Scientist: A tryptophan on a helix near the C-terminus marks this site on a barstar (barnase inhibitor) domain-containing protein from Hymenobacter. The binder is a nanobody, numbered sequentially along its chain.

The target is: MRLIAFRPEYQITAEPSRNRIFYKHFAELAQAQELPEYLSDWQQALDAMKPGFTILSDMTELDDVSGPLAKLFEQAQTLLDGRGLRMIATVHAPDVALAHAATSAEAPAKYPRRSFTDLWQADKFLDELAAGA

The starting binder is: QVQLVESGGGLVQAGGSLRLSCVVSGSISDNYEVGWYRQAPGKQRELVAAILSGGETGYVDSVKGRFTISKDNAKKTVYLQMNSLKPEDTADYFCNLLDFGSGLREVWGQGTQVTVSS

Predicted starting complex, target first:
Amino acid sequence: MRLIAFRPEYQITAEPSRNRIFYKHFAELAQAQELPEYLSDWQQALDAMKPGFTILSDMTELDDVSGPLAKLFEQAQTLLDGRGLRMIATVHAPDVALAHAATSAEAPAKYPRRSFTDLWQADKFLDELAAGA
Amino acid sequence: QVQLVESGGGLVQAGGSLRLSCVVSGSISDNYEVGWYRQAPGKQRELVAAILSGGETGYVDSVKGRFTISKDNAKKTVYLQMNSLKPEDTADYFCNLLDFGSGLREVWGQGTQVTVSS
């Protein structure tokens, strides 16, 4: 495992042995510019991966992902193009996960993704997906 | 069941030092991360430092050069040595375990208070 990004608001850990990025976010943002290194941090994490990689995204500390933070996530997702992403597993607090699941069902996802309320189940799902490939 | 117990917090004058300990009880995999987080009153919890099972460490910029994270595998303990403490370091400090074994598991400690007086 490698520590790619280590910020007060988020961390990014690369695990090359499982071809997986772990992302954890802790803070709401007033403006996207509060995290000036965000896109370069993601670029560095993606550069450590091979085609078929997975992302485990831990959002359990957030009540809402809207406004500036959502825009920042959308910008980071554009970095995924052409890199062979297999799956994004995102973990939300239960109330947020229910609202997010309803929204995702109404809007087609550009990238393969699935929502969870339990970090262990999300990580196990990615392990089973990788083993089944 | 895995548990984390923090200790070593207290009241210290600016410029002083403290060493926090996080004792891990129970069985963990060979693939893990232990992090120190802090939360000041009215603020969001923030990452401070982390150590991977392989020994790689990370620090946020505000503590680089002042704080050192280390581990003792025999004692199943992770330490945070905090030097040159400042009033802005005042917070509840929490130990966190991410165990990347069979399914990722997260465990939090109950916290230890650090108060730095000017």

Colleague: Every structure and binding outcome here is computed, not measured. That tryptophan is the target's Trp120, and the binder's CDR3 lies against it and the target's strand residue Phe22. CDR1 and CDR2 meet the target's N-terminus, while framework residues cover its Phe6, Pro8 and Phe26. Each step is compared with the incumbent, the best design so far.

Scientist: Is the Y32L+E106W variant a stronger or weaker binder than the start?

Colleague: Much weaker, in the prediction. Originally, CDR1's Tyr32 grazes target Met1, and CDR3's Glu106 forms a salt bridge with target Lys24. Tryptophan cannot keep that charge pairing, which may matter, but the variant has no reliable placement to inspect.

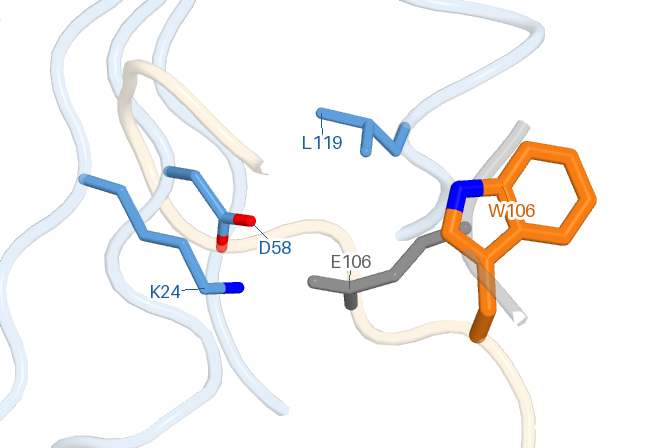
E106W is overlaid on the earlier pose near target Lys24, Asp58 and Leu119, with the old side chain gray, the new one orange and target residues blue. Here and below, any dashes link polar atoms that lie close in one sampled model; some don't hold up in repeat predictions, and the text doesn't count them.

Scientist: What does L52V+E56F do to binding strength?

Colleague: Predicted strength falls sharply. In CDR2, Leu52 rests against target Met1, Arg2 and Leu3, and Glu56 against that same Leu3. Valine may be too short or phenylalanine too bulky, though the new contacts are unresolved.

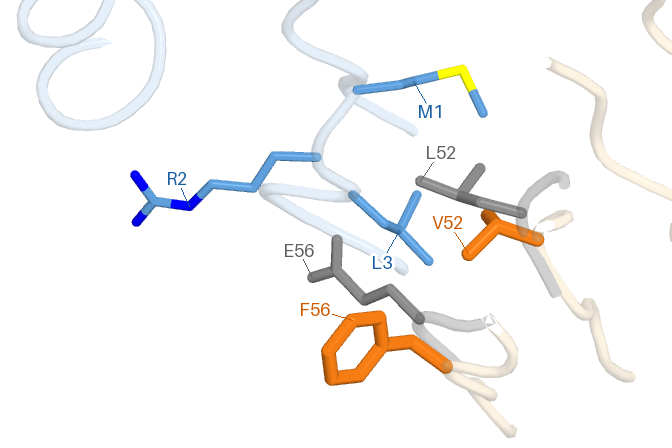
L52V+E56F is shown with target Met1, Arg2 and Leu3.

Scientist: Is E56R+S102Y a help, a hindrance or neither?

Colleague: A major hindrance, as modelled. It reverses the charge beside target Leu3 and puts a large ring in place of CDR3's Ser102, which hydrogen-bonds to target Lys24 and, through its backbone, Trp120. No dependable pose emerges to show which mutation matters.

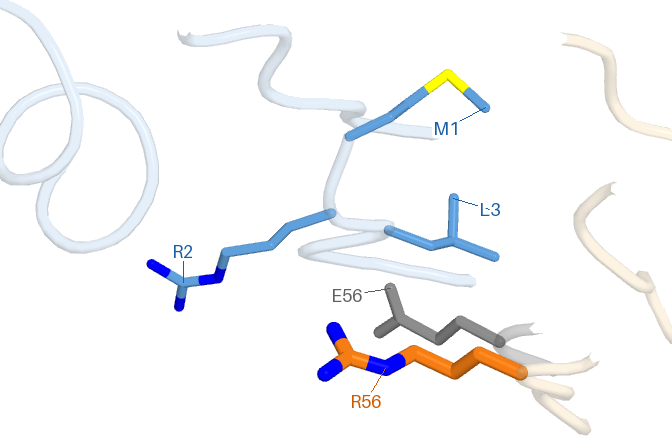
E56R appears beside target Met1, Arg2 and Leu3.

Scientist: Does L98V+S102E weaken binding?

Colleague: Yes, greatly, by prediction. In CDR3, Val98 still meets target Phe22 as leucine does, but Glu102 loses serine's hydrogen bonds and only brushes target Trp120. Binder Leu104 and Arg105 also lose their hold on that tryptophan, suggesting a shifted loop.

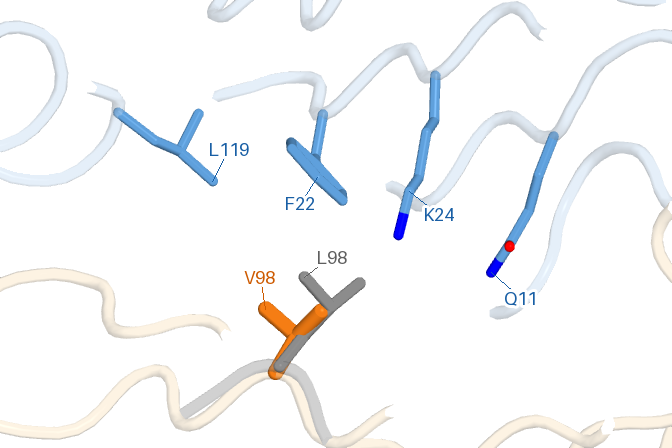
L98V is shown with target Gln11, Phe22, Lys24 and Leu119.

Scientist: Is binding enhanced by E33I+R105Y?

Colleague: No, it is predicted to diminish. CDR1's residue 33 trades a hydrogen bond to target Gln11 for packing against Met1 and Thr13. Binder Arg105 leans on target Trp120, whereas Tyr105 finds no lasting partner. The start remains the incumbent.

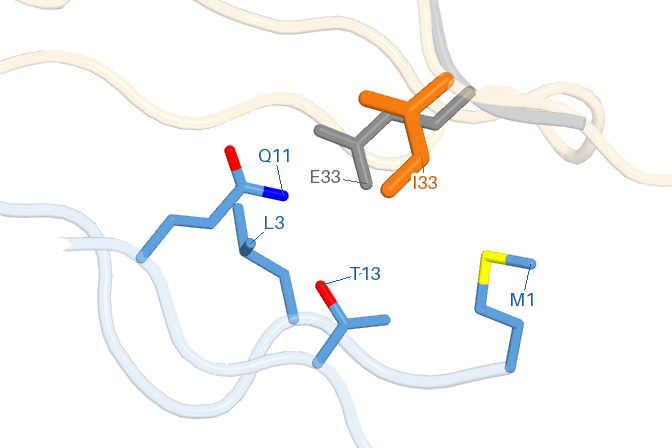
E33I appears with target Met1, Leu3, Gln11 and Thr13.

Scientist: Is E33I+G58A stronger or weaker than the incumbent?

Colleague: Stronger, as computed, and both mutations carry forward. Binder Ile33 again gives up the bond to target Gln11 and lies against Met1. In CDR2, Ala58 settles against target Phe6, which glycine hardly reaches. The added methyl may fill a gap, or the previous step may suffer from losing binder Arg105; neither step isolates E33I.

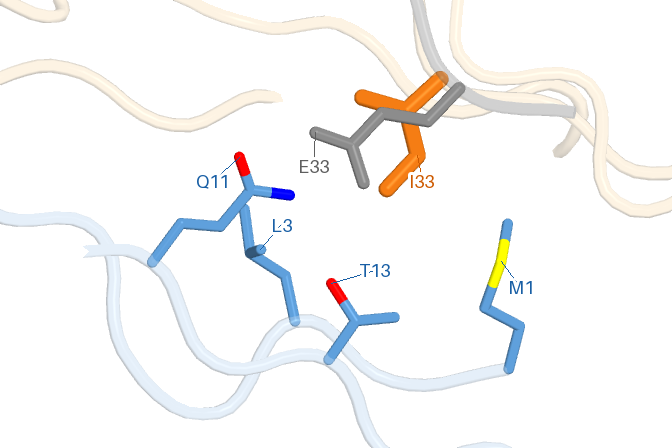
E33I is drawn among target Met1, Leu3, Gln11 and Thr13.

Scientist: How does Y59I+L104M affect binding strength?

Colleague: Modelled strength drops steeply. Binder residue 59 only skims target Phe6 either way. Binder Leu104 nestles among target Phe22, Leu56, Leu119 and Asp123, and methionine loses the Leu56 contact. Branched leucine may fit this largely hydrophobic patch better.

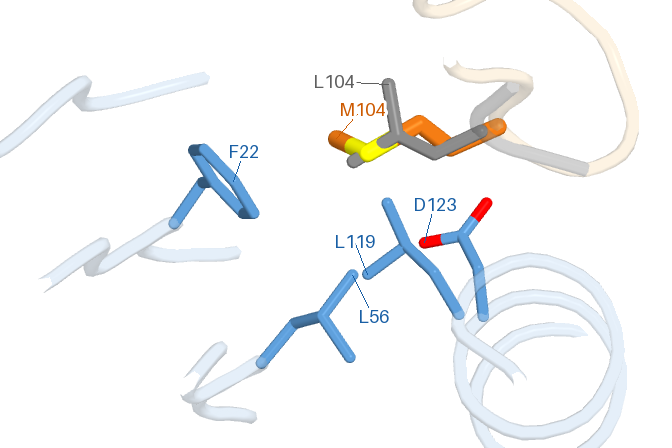
L104M is shown with target Phe22, Leu56, Leu119 and Asp123.

Scientist: What is your verdict on N31M+G54D?

Colleague: A predicted help, making this the incumbent. CDR1's Met31 sits against target Met1, as asparagine does, while CDR2's residue 54 has no persistent target contact before or after. A nonpolar neighbour may suit the target's methionine, but the contacts don't explain the gain.

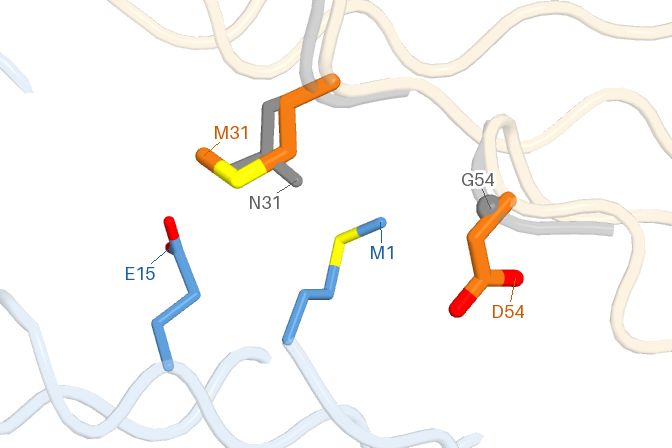
N31M+G54D appears with target Met1 and Glu15.

Scientist: Does R105Q+E106S weaken binding?

Colleague: Yes, it is expected to. Binder Gln105 keeps little of arginine's contact with target Trp120. Binder Ser106 just grazes target Leu119 and forfeits the salt bridge to Lys24. Removing glutamate should ease repulsion from target Asp58, but apparently not enough to offset those losses.

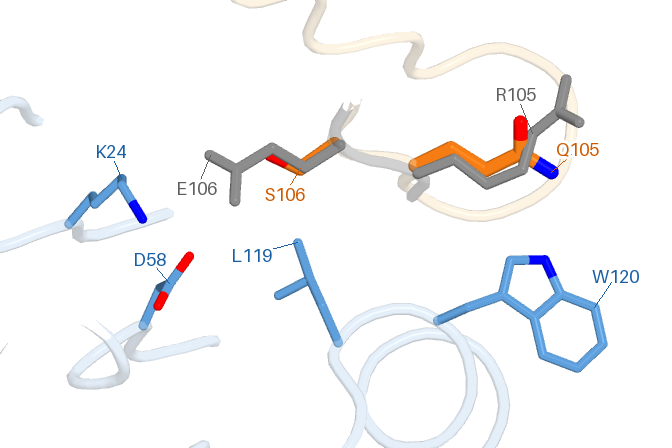
R105Q+E106S is shown with target Lys24, Asp58, Leu119 and Trp120.

Scientist: Does Y59F+E106W enhance binding?

Colleague: No, predicted binding is greatly diminished, with no trustworthy pose. Binder Tyr59 has only a glancing contact with target Phe6, so suspicion falls on losing the bridge from binder Glu106 to target Lys24. Still, E106W never appears alone.

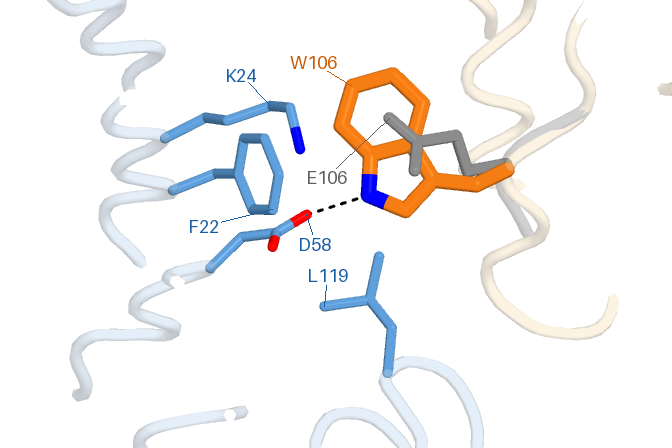
E106W is drawn near target Phe22, Lys24, Asp58 and Leu119.

Scientist: Is L104Y+E106Y a stronger or weaker binder?

Colleague: Far weaker, as modelled. Binder Tyr104 keeps leucine's packing partners and adds hydrogen bonds to target Glu15 and Arg18, but loses the backbone bond to Asp123. Binder Tyr106 lies against target Phe22, Lys24 and Leu119 without a salt bridge, and the bridge from framework Arg45 to target Glu61 also goes. The larger rings may displace the binder despite their new contacts.

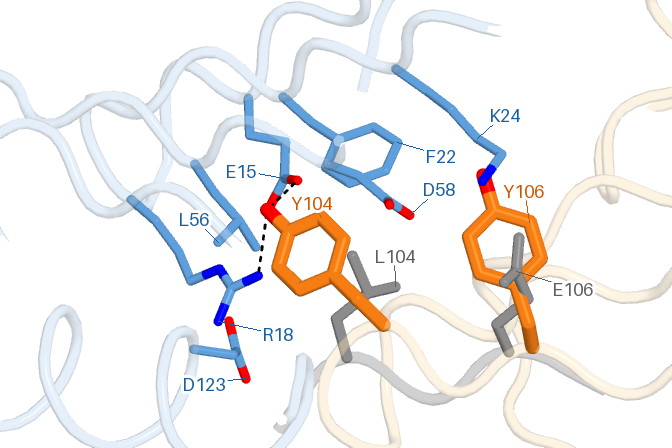
L104Y+E106Y appears with target Glu15, Arg18, Phe22, Lys24 and Asp123.

Scientist: What is the impact of Y32V+S53L?

Colleague: Computed binding strength decreases markedly. Binder Tyr32 and Ser53 both skim target Met1; valine still does, while leucine has no stable contact. Farther away, some contacts form, but framework Leu47 leaves target Phe26 and framework Val60 leaves target Phe6. The harm may be indirect, through loop shape.

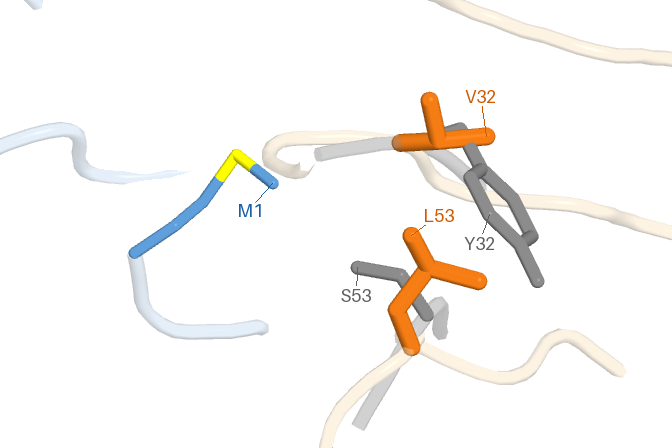
Y32V+S53L is shown with target Met1.

Scientist: Does I33A+F100L help or hinder?

Colleague: It hinders badly, according to the prediction. Binder Ile33 and Phe100 both touch target Met1, and the ring also meets target Glu15 and Phe22. Shrinking both plausibly removes packing, though the variant cannot be placed with confidence.

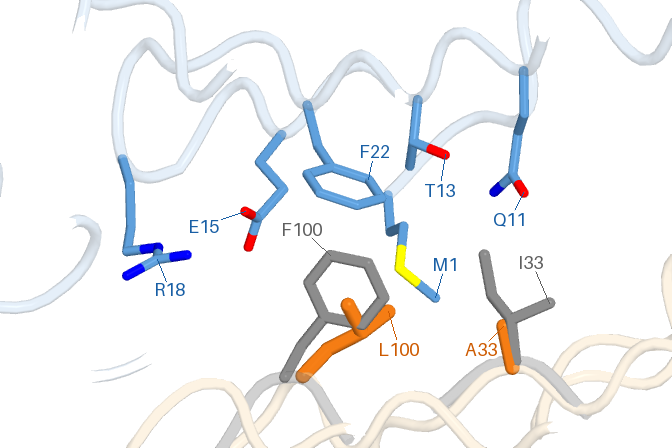
I33A+F100L is overlaid on the earlier pose near target Met1, Glu15 and Phe22.

Scientist: Does L52V+Y59W weaken binding?

Colleague: Yes, in the model. Binder Val52 scarcely reaches target Met1 and Leu3, which leucine covers, and binder Trp59 stays as marginal to target Phe6 as tyrosine. Lost reach would fit both steps containing L52V.

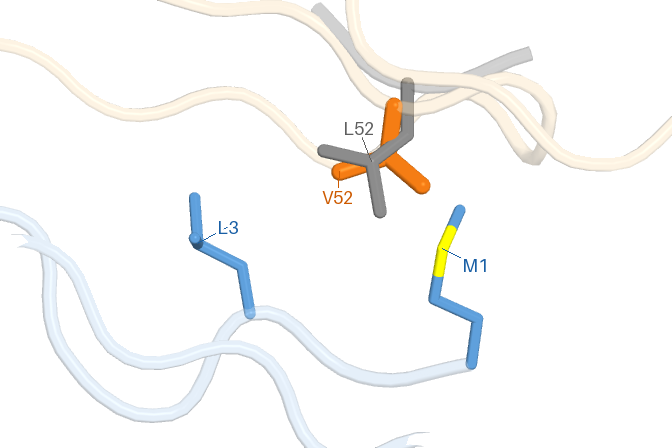
L52V appears beside target Met1 and Leu3.

Scientist: Is binding enhanced by S102G+G103P?

Colleague: Yes, predicted binding is enhanced, and both mutations are kept. Binder Pro103 presses against target Trp120, Asp123 and Lys124, which glycine merely brushes. Binder Gly102 gives up serine's hydrogen bonds and Arg105 leaves the tryptophan, while binder Tyr37 gains a hydrogen bond to target Gln11. Proline's ring may supply a firm surface for the helix, with the adjacent glycine permitting the turn.

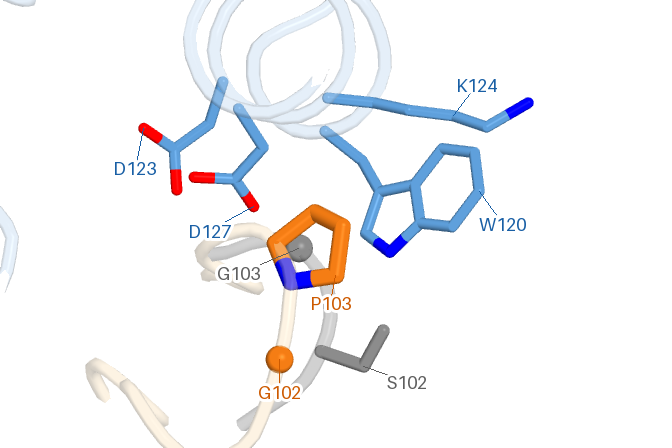
S102G+G103P is shown with target Trp120, Asp123, Lys124 and Asp127.

Scientist: Is L98V+L104N stronger or weaker than that incumbent?

Colleague: Much weaker by prediction, and its position is uncertain. Both binder leucines touch target Phe22, and Leu104 also reaches target Leu56, Leu119 and Asp123. A shorter valine and a polar asparagine probably cover that greasy surface poorly.

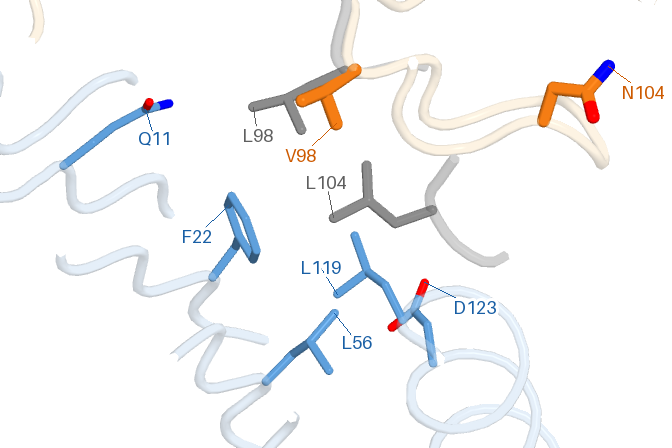
L98V+L104N is overlaid on the earlier pose near target Phe22, Leu56, Leu119 and Asp123.

Scientist: Which design is best overall?

Colleague: The one carrying N31M+E33I+G54D+G58A+S102G+G103P. It is predicted to bind far better than the start, with a confidently modelled interface.

Its sequence is: QVQLVESGGGLVQAGGSLRLSCVVSGSISDMYIVGWYRQAPGKQRELVAAILSDGETAYVDSVKGRFTISKDNAKKTVYLQMNSLKPEDTADYFCNLLDFGGPLREVWGQGTQVTVSS

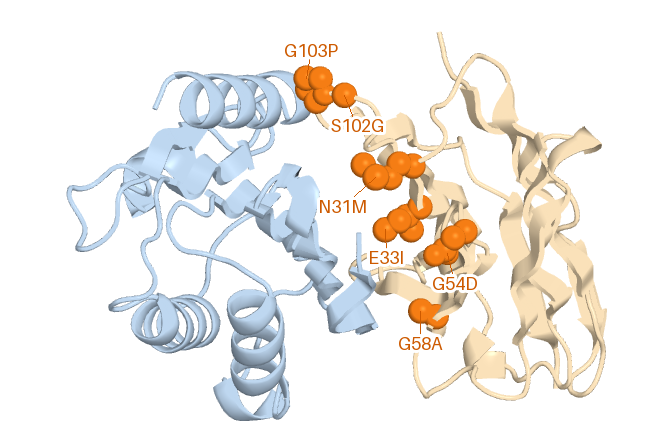
The whole final complex shows the target in pale blue and the binder in pale orange, with side chains that differ from the start as orange spheres.

Scientist: So what does this target want from a binder?

Colleague: The mutations come in pairs, so individual preferences are inferences. The predictions favor nonpolar Met31, Ile33, Leu52 and Phe100 on the binder around target Met1, and a small Ala58 against target Phe6. Framework Tyr37, Leu47 and Val60, never varied, cover the target's Phe6 and Phe26 region.

In CDR3, they favor Leu98 and Leu104 at target Phe22, Gly102 with Pro103 by the helix bearing target Trp120, and an acidic Glu106 opposite target Lys24. They argue against aromatic rings at binder positions 104 and 106, methionine or asparagine at 104, and shorter side chains at 52, 98 and 100. Even lightly contacting binder positions 32, 53 and 59 deserve caution, since every variant altering them is predicted to bind less well.